The target was a zinc finger DksA/TraR C4-type domain-containing protein from Vibrio.

Target sequence: MKHLARIEVAISEKKESLKSLEEKYKSLDINDCTDQLDRSQVNEERDRIQALINQKNASLIQCERVKVFLSSNPDFDDCCLECGEELNLNRLEKFPEKLRCIDCEK

Starting minibinder sequence: NSPFERLFERLKELGKKVFRELKAKGLKEKAENLISDIYERLENAAGMDTEYVRNEMMDFMAYGIMNAAGLKSAEEGRKILDALAAQ

The two are predicted to dock like this:
Amino acid sequence: MKHLARIEVAISEKKESLKSLEEKYKSLDINDCTDQLDRSQVNEERDRIQALINQKNASLIQCERVKVFLSSNPDFDDCCLECGEELNLNRLEKFPEKLRCIDCEK
Amino acid sequence: NSPFERLFERLKELGKKVFRELKAKGLKEKAENLISDIYERLENAAGMDTEYVRNEMMDFMAYGIMNAAGLKSAEEGRKILDALAAQ
């Protein structure tokens, strides 16, 4: 199955994206801002980037767990781990770490 | 939680309401495809301001509802979306 290869690609891509987001966050130094409006806009952007970093970290952790699972279960049949329904292929391609269908995902 | 984190969570929840609404109309495969596209677009919102993200995601969901349900206009899709958001 190509699912393990897909999760490894996803991990690599999420690590690169996370690195880019972390560099962007560091580049938004409030000390470079000289007026009130610019400081407010920079703070807003920092908050947005931090939220995206948090989301990407959580996604990466899930990817690492799924990598271990797939390595230990080479005959995984792409069915929801909770209800057994076939996983939607479009969703699985976009989110290979999501092994529960949307109805069972919390 | 920051205002942006709250917006993200609200948009994710709204996406799930859209999914359930379309699934209830017998459009499960289209509902699954749309929520996947919604979440992918949300994950790729890096660097965008909060109001821009809100407006773009509302437009995207309205258009997605129109396409999935075969409605005549995105305005009809927006009407459904607004009703779901008010729940």
């Amino acid at each position: 199955m190509k699912h393990l290869a897909r999760i490894e690609v996803a991990i690599s891509e999420k690590k690169e994206s996370l690195k880019s987001l972390e560099e962007k966050y560091k580049s938004l130094d409030i000390n470079d801002c000289t007026d009130q409006l610019d400081r407010s806009q920079v703070n807003e952007e920092r908050d947005r980037i931090q939220a995206l970093i948090n989301q990407k970290n959580a996604s990466l952790i899930q990817c690492e767990r799924v990598k271990v699972f797939l390595s230990s279960n080479p005959d995984f049949d792409d069915c929801c781990l909770e209800c057994g329904e076939e996983l939607n292929l479009n969703r699985l391609e976009k989110f290979p770490e999501k092994l529960r269908c949307i109805d069972c995902e919390k | 939680n920051s205002p942006f984190e709250r917006l993200f969570e609200r948009l994710k929840e709204l996406g799930k309401k859209v999914f359930r609404e379309l699934k209830a109309k017998g459009l499960k495969e289209k509902a699954e495809n749309l929520i996947s596209d919604i979440y992918e677009r949300l994950e790729n919102a890096a660097g965008m301001d909060t109001e821009y993200v809100r407006n773009e995601m509302m437009d995207f969901m309205a258009y997605g509802i129109m396409n999935a349900a075969g409605l005549k206009s995105a305005e009809e899709g927006r009407k459904i979306l607004d009703a779901l958001a008010a729940q």

None of these binders was made or assayed; all structures and binding effects are predictions.

The first mutant carried Asp37Ala, Gly47Ala and Asp49Glu. Binder Asp37, on helix 2, had formed a salt bridge with target Lys94, while the other two, in a loop, only grazed the target. Predicted binding was about the same. The bridge disappeared and binder Tyr39 gained packing against target Lys98 and Ile102, perhaps in compensation. The starting design remained the template for further swaps.

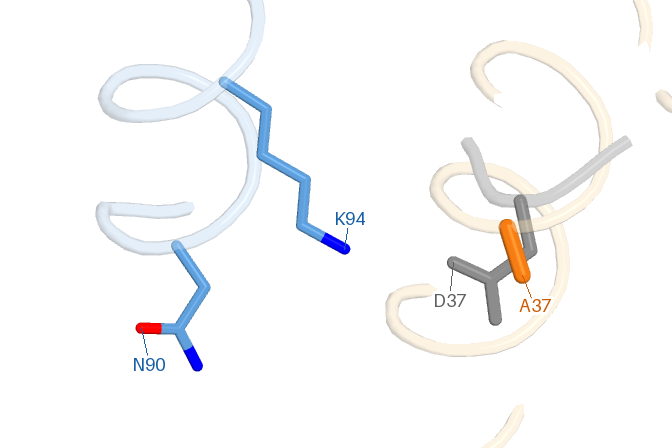
Asp37Ala near target Asn90 and Lys94, with the old side chain gray, the new one orange and target residues blue. The close-ups each come from a single predicted structure, whose polar contacts are dashed; some don't hold up in repeat predictions, and the text doesn't count them.

Phe4Ile and Tyr39Val replaced two aromatic residues, the first lying against target Arg48, Ala51 and Leu52, the second against target Phe95. This mutant was predicted to bind more weakly. Val39 still reached Phe95, but Ile4 only brushed Ala51. Losing either ring could have been responsible.

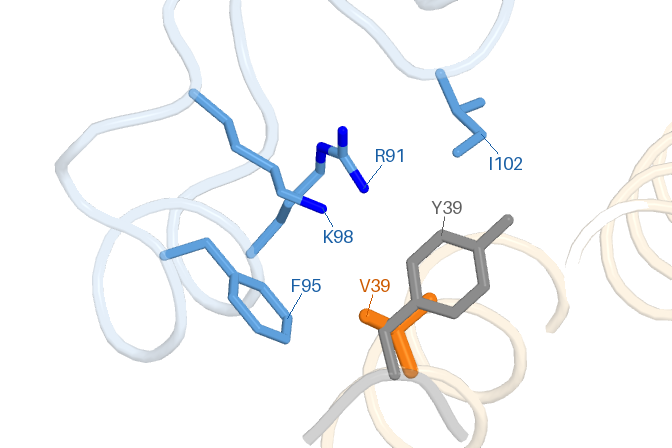
Tyr39Val beside target Phe95, Lys98 and Ile102.

Glu32Asp and Ser36Thr altered helix 2, where the glutamate had hydrogen-bonded to target Asn88 and the serine had touched target Arg91. The pair left predicted binding essentially unchanged and was not kept. Asp32 lost the hydrogen bond, whereas Thr36 added contacts with target Lys94 and Phe95, so the effects may have cancelled.

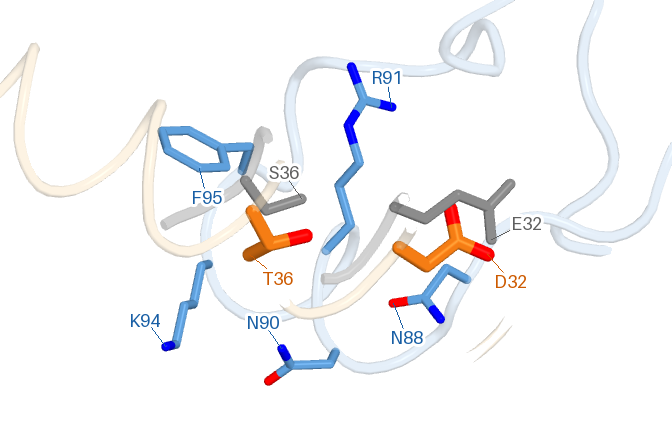
Ser36Thr and Glu32Asp with target Asn88, Arg91, Lys94 and Phe95.

Glu32His, Ser36Trp and Glu40Trp changed the same two positions and a glutamate that had rested on target Lys94 and Phe95. Together they were predicted to impair binding severely. No reliable binding arrangement emerged, possibly because the rings were too bulky for this face of the helix.

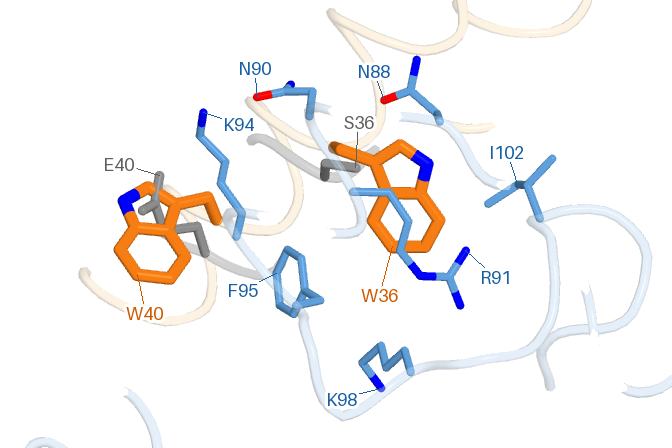
Ser36Trp and Glu40Trp facing target Arg91, Lys94 and Phe95.

Phe4Asp was paired with Ser36Thr, replacing the ring beside target Arg48, Ala51 and Leu52 and the serine beside target Arg91. The mutant was predicted to bind more tightly and became the template. Asp4 made no lasting contact, Thr36 packed against target Lys94 and Phe95, and binder Lys16 gained a salt bridge to target Glu105. Threonine's extra methyl group may have suited that surface, although neither swap was tried alone.

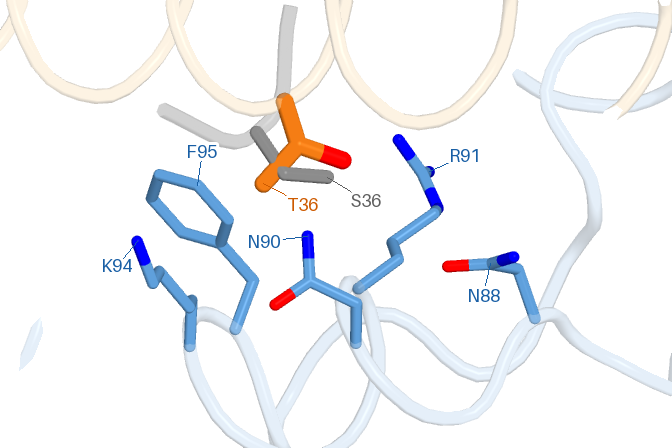
Ser36Thr among target Asn90, Arg91, Lys94 and Phe95.

Next came Lys23Tyr with Tyr39Val. The lysine had paired with target Asp103; the tyrosine had touched target Phe95 and Ile102 and hydrogen-bonded to target Glu105. Much weaker binding was predicted, and the binder could not be placed with confidence. Removing a salt bridge and a broad aromatic contact together probably cost too much.

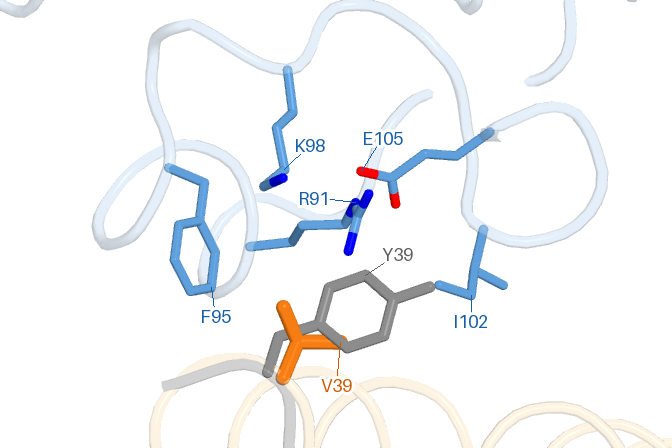
Tyr39Val near target Phe95, Ile102 and Glu105.

Of the residues changed by Ile38Phe, Ala46Pro and Tyr63Glu, only the loop alanine had steadily engaged the target, touching its Ala51 and making a backbone hydrogen bond to its Arg48. The swaps were predicted to improve binding, and all three entered the template. Pro46 lay against target Ala51 and Gln55, while Phe38 and Glu63 stayed out of contact. Proline may have stiffened the loop, but indirect effects of the other swaps could not be excluded.

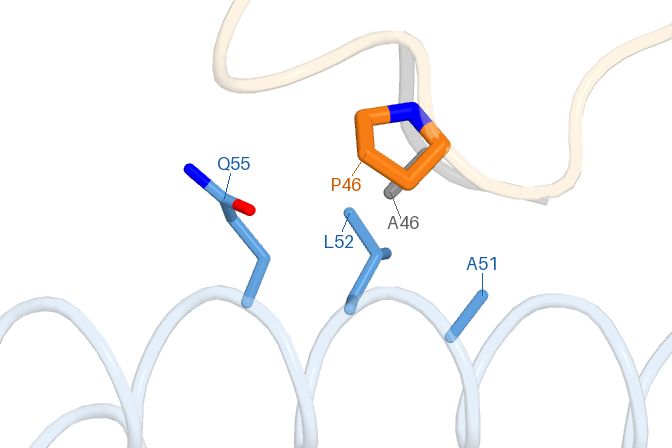
Ala46Pro beside target Ala51, Leu52 and Gln55.

Glu32Leu and Thr36Asn replaced a glutamate touching target Asn88 and a threonine nestled among target Asn90, Arg91, Lys94 and Phe95. The mutant was predicted to bind far more weakly, with no dependable model of the complex. Leucine may have suited the polar surroundings poorly, and asparagine lacked threonine's methyl group for packing.

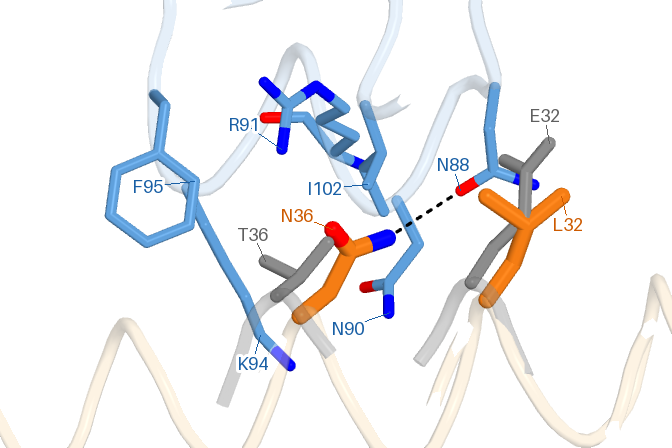
Thr36Asn and Glu32Leu with target Asn88, Asn90, Arg91, Lys94 and Phe95.

Another mutant combined Lys12Thr, at a position without steady contact, with Asp37Ile and Tyr39Arg, whose old side chains had met target Lys94 and Phe95 respectively. These swaps were predicted to impair binding greatly. The binder shifted and the Asp37 salt bridge vanished. Arg39 paired with target Glu105 but sat near target Lys98, where repulsion may have offset that gain.

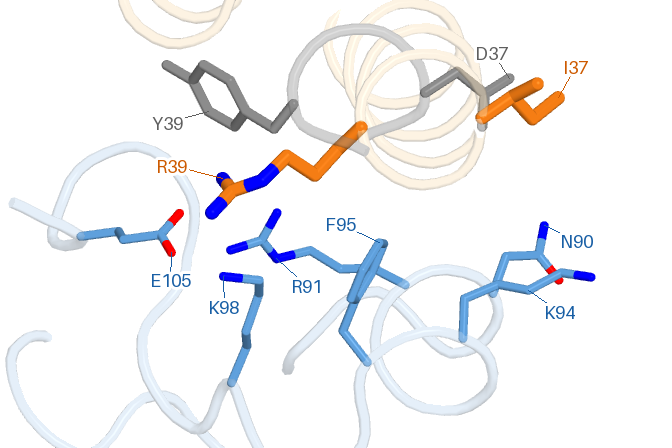
Tyr39Arg and Asp37Ile near target Lys94, Phe95, Lys98 and Glu105.

Phe19Tyr, Asn33Leu and Thr36Leu followed. The phenylalanine had covered target Ile102 and Asp103, the asparagine had skimmed target Asn88 and Asn90, and the threonine had occupied its niche by target Lys94 and Phe95. Binding was predicted to be much weaker, and the binder's placement became uncertain. Crowding by Leu36 was plausible, as with tryptophan earlier, but no swap could be singled out.

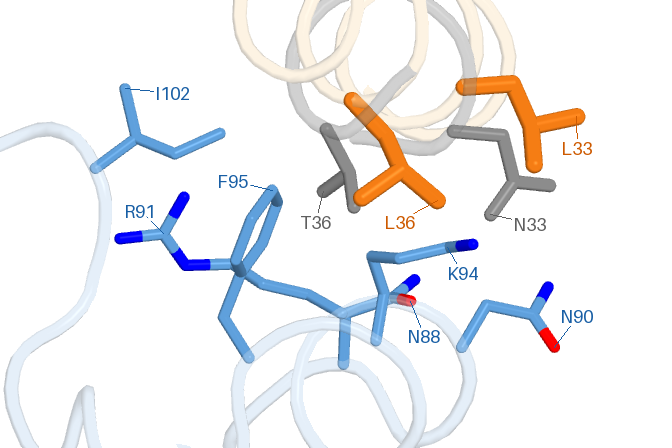
Thr36Leu and Asn33Leu facing target Asn88, Asn90, Lys94 and Phe95.

Asp4Phe and Ala24Ser, both at positions lacking steady contact, accompanied Phe19His, which changed the ring over target Ile102 and Asp103. The combination was predicted to impair binding. His19 still touched Ile102 and hydrogen-bonded to Asp103, and Phe4 reached target Arg48 and Ala51. However, binder Arg20 lost its salt bridge to Asp103 and binder Pro46 lost its packing, which may have outweighed the gains.

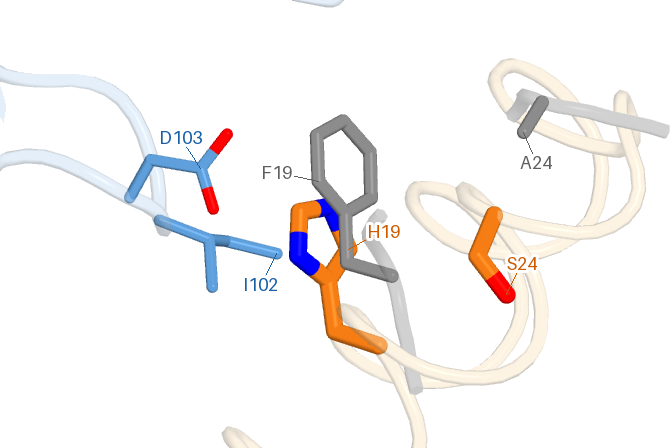
Phe19His and Ala24Ser with target Ile102 and Asp103.

Tyr39Trp, Glu40Ala and Glu43Asp lay along helix 2. Tyr39 and Glu40 had shared target Phe95, Glu40 had also paired with target Lys94, and Glu43 had touched target Gln55. This mutant was predicted to bind more weakly. Trp39 spanned target Phe95 and Ile102, and Asp43 hydrogen-bonded to Gln55, but Ala40 could not keep the salt bridge. That loss may have contributed, along with lost contacts at binder Arg20 and Pro46.

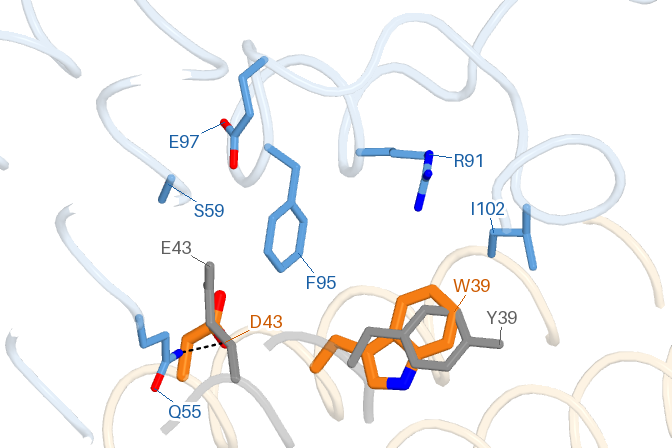
Glu43Asp and Tyr39Trp near target Gln55, Phe95, Glu97 and Ile102.

Lys23Tyr, Lys28Glu and Glu32Asp replaced lysines paired with target Asp103 and Glu85, respectively, and the glutamate against target Asn88. Far weaker binding was predicted, leaving no trustworthy view of the contacts. Both salt bridges were presumably gone, and Glu28 may have repelled its acidic former partner.

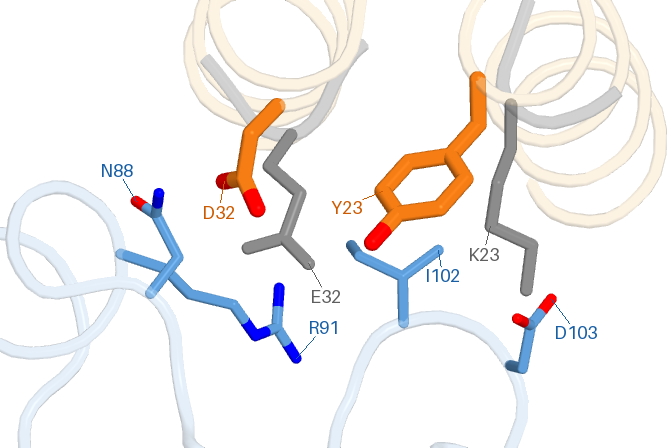
Glu32Asp and Lys23Tyr with target Asn88, Arg91, Ile102 and Asp103.

Arg20Met, Tyr39Arg and Gly47Asn changed, in turn, a salt-bridge partner of target Asp103, the ring on target Phe95 and a glycine at the interface's edge. They were predicted to impair binding sharply. The binder moved, Met20 scarcely reached Asp103, and Asn47 met target Lys24. Arg39 again bridged to target Glu105 while approaching target Lys98, suggesting that positive charge fitted poorly there.

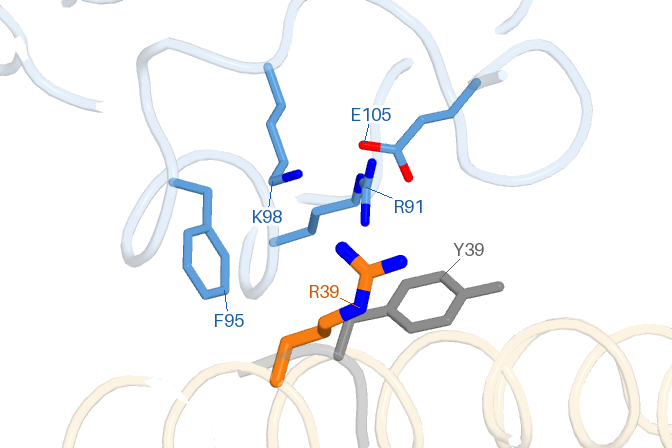
Tyr39Arg beside target Arg91, Phe95, Lys98 and Glu105.

Phe19Lys and Arg20Tyr altered the helix 1 pair facing target Ile102 and Asp103, while Glu43Gln neutralized a side chain touching target Gln55 near target Glu97. The mutant was predicted to bind much more weakly. Lys19 paired with Asp103 and Gln43 hydrogen-bonded to Gln55, but Tyr20 found no stable partner and binder Lys16 lost its hydrogen bond to the backbone of target Glu105. The new polar contacts apparently could not replace the old arrangement.

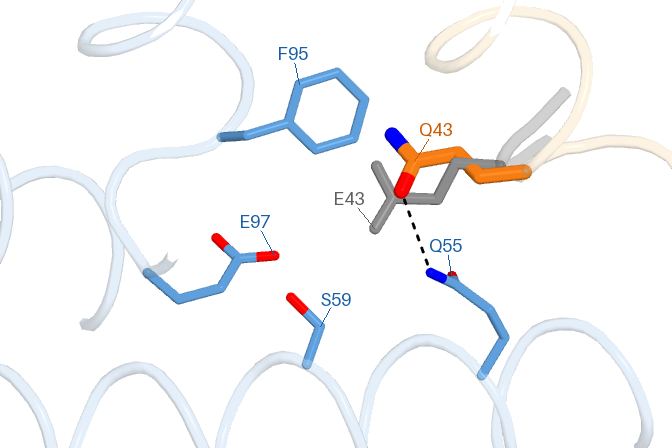
Glu43Gln among target Gln55, Ser59, Phe95 and Glu97.

Asp4Phe, Phe8Glu and Phe19Leu all fell on helix 1. Of the old residues, only Phe19 had held steady contacts, with target Ile102 and Asp103. This mutant was predicted to bind more tightly and became the template. Leu19 packed against Ile102, joined by binder Lys16, while Phe4 and Glu8 did not engage the target. Binder Asn33 and Asp37 gained hydrogen bonds to target Asn88 and Asn90, respectively. A smaller but still nonpolar residue at position 19 may have let the helices settle better, though its contribution was not isolated.

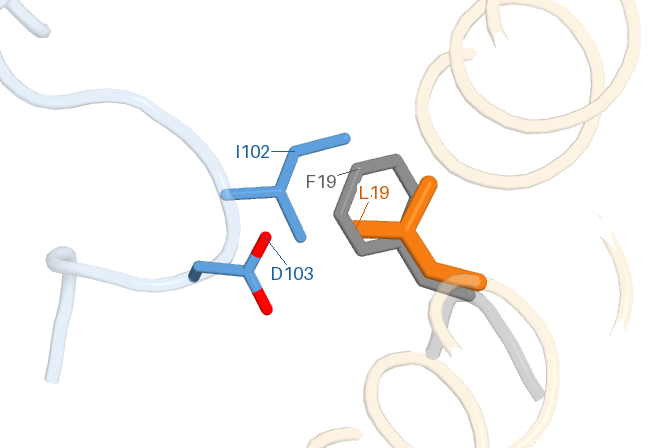
Phe19Leu beside target Ile102 and Asp103.

That mutant was the best overall and was predicted to bind far more tightly than the starting design. It carried Phe8Glu, Phe19Leu, Ser36Thr, Ile38Phe, Ala46Pro and Tyr63Glu, with position 4 back at phenylalanine.

Final sequence: NSPFERLEERLKELGKKVLRELKAKGLKEKAENLITDFYERLENAPGMDTEYVRNEMMDFMAEGIMNAAGLKSAEEGRKILDALAAQ

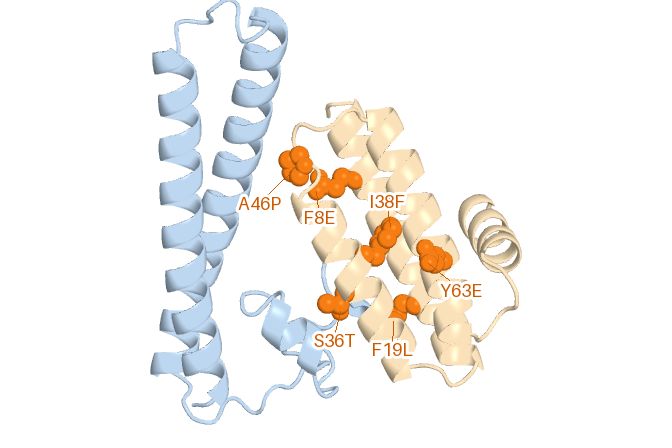
The final complex, with the target pale blue, the binder pale orange and side chains that differ from the start as orange spheres.

The predictions favored a binder that covered target Phe95 and Ile102 with well-sized side chains: a nonpolar leucine at position 19, isoleucine at 35, a compact threonine at 36 and tyrosine at 39. Complementary charges surrounded this patch, with binder Arg20 and Lys23 meeting target Asp103, binder Lys28 meeting target Glu85, and binder Glu40 and the apparently more dispensable Asp37 meeting target Lys94. Binder Lys16 held the backbone of target Glu105, and binder Pro46 rested on target Ala51 and Gln55, while binder positions 4 and 8 needed no direct contact.

The predictions disfavored mutants with residues larger than threonine at binder position 36, polar or charged groups at 19, valine, arginine or tryptophan at 39, or loss of the positive charges at 20, 23 and 28. Because every swap was made alongside others, these preferences were inferences from combinations.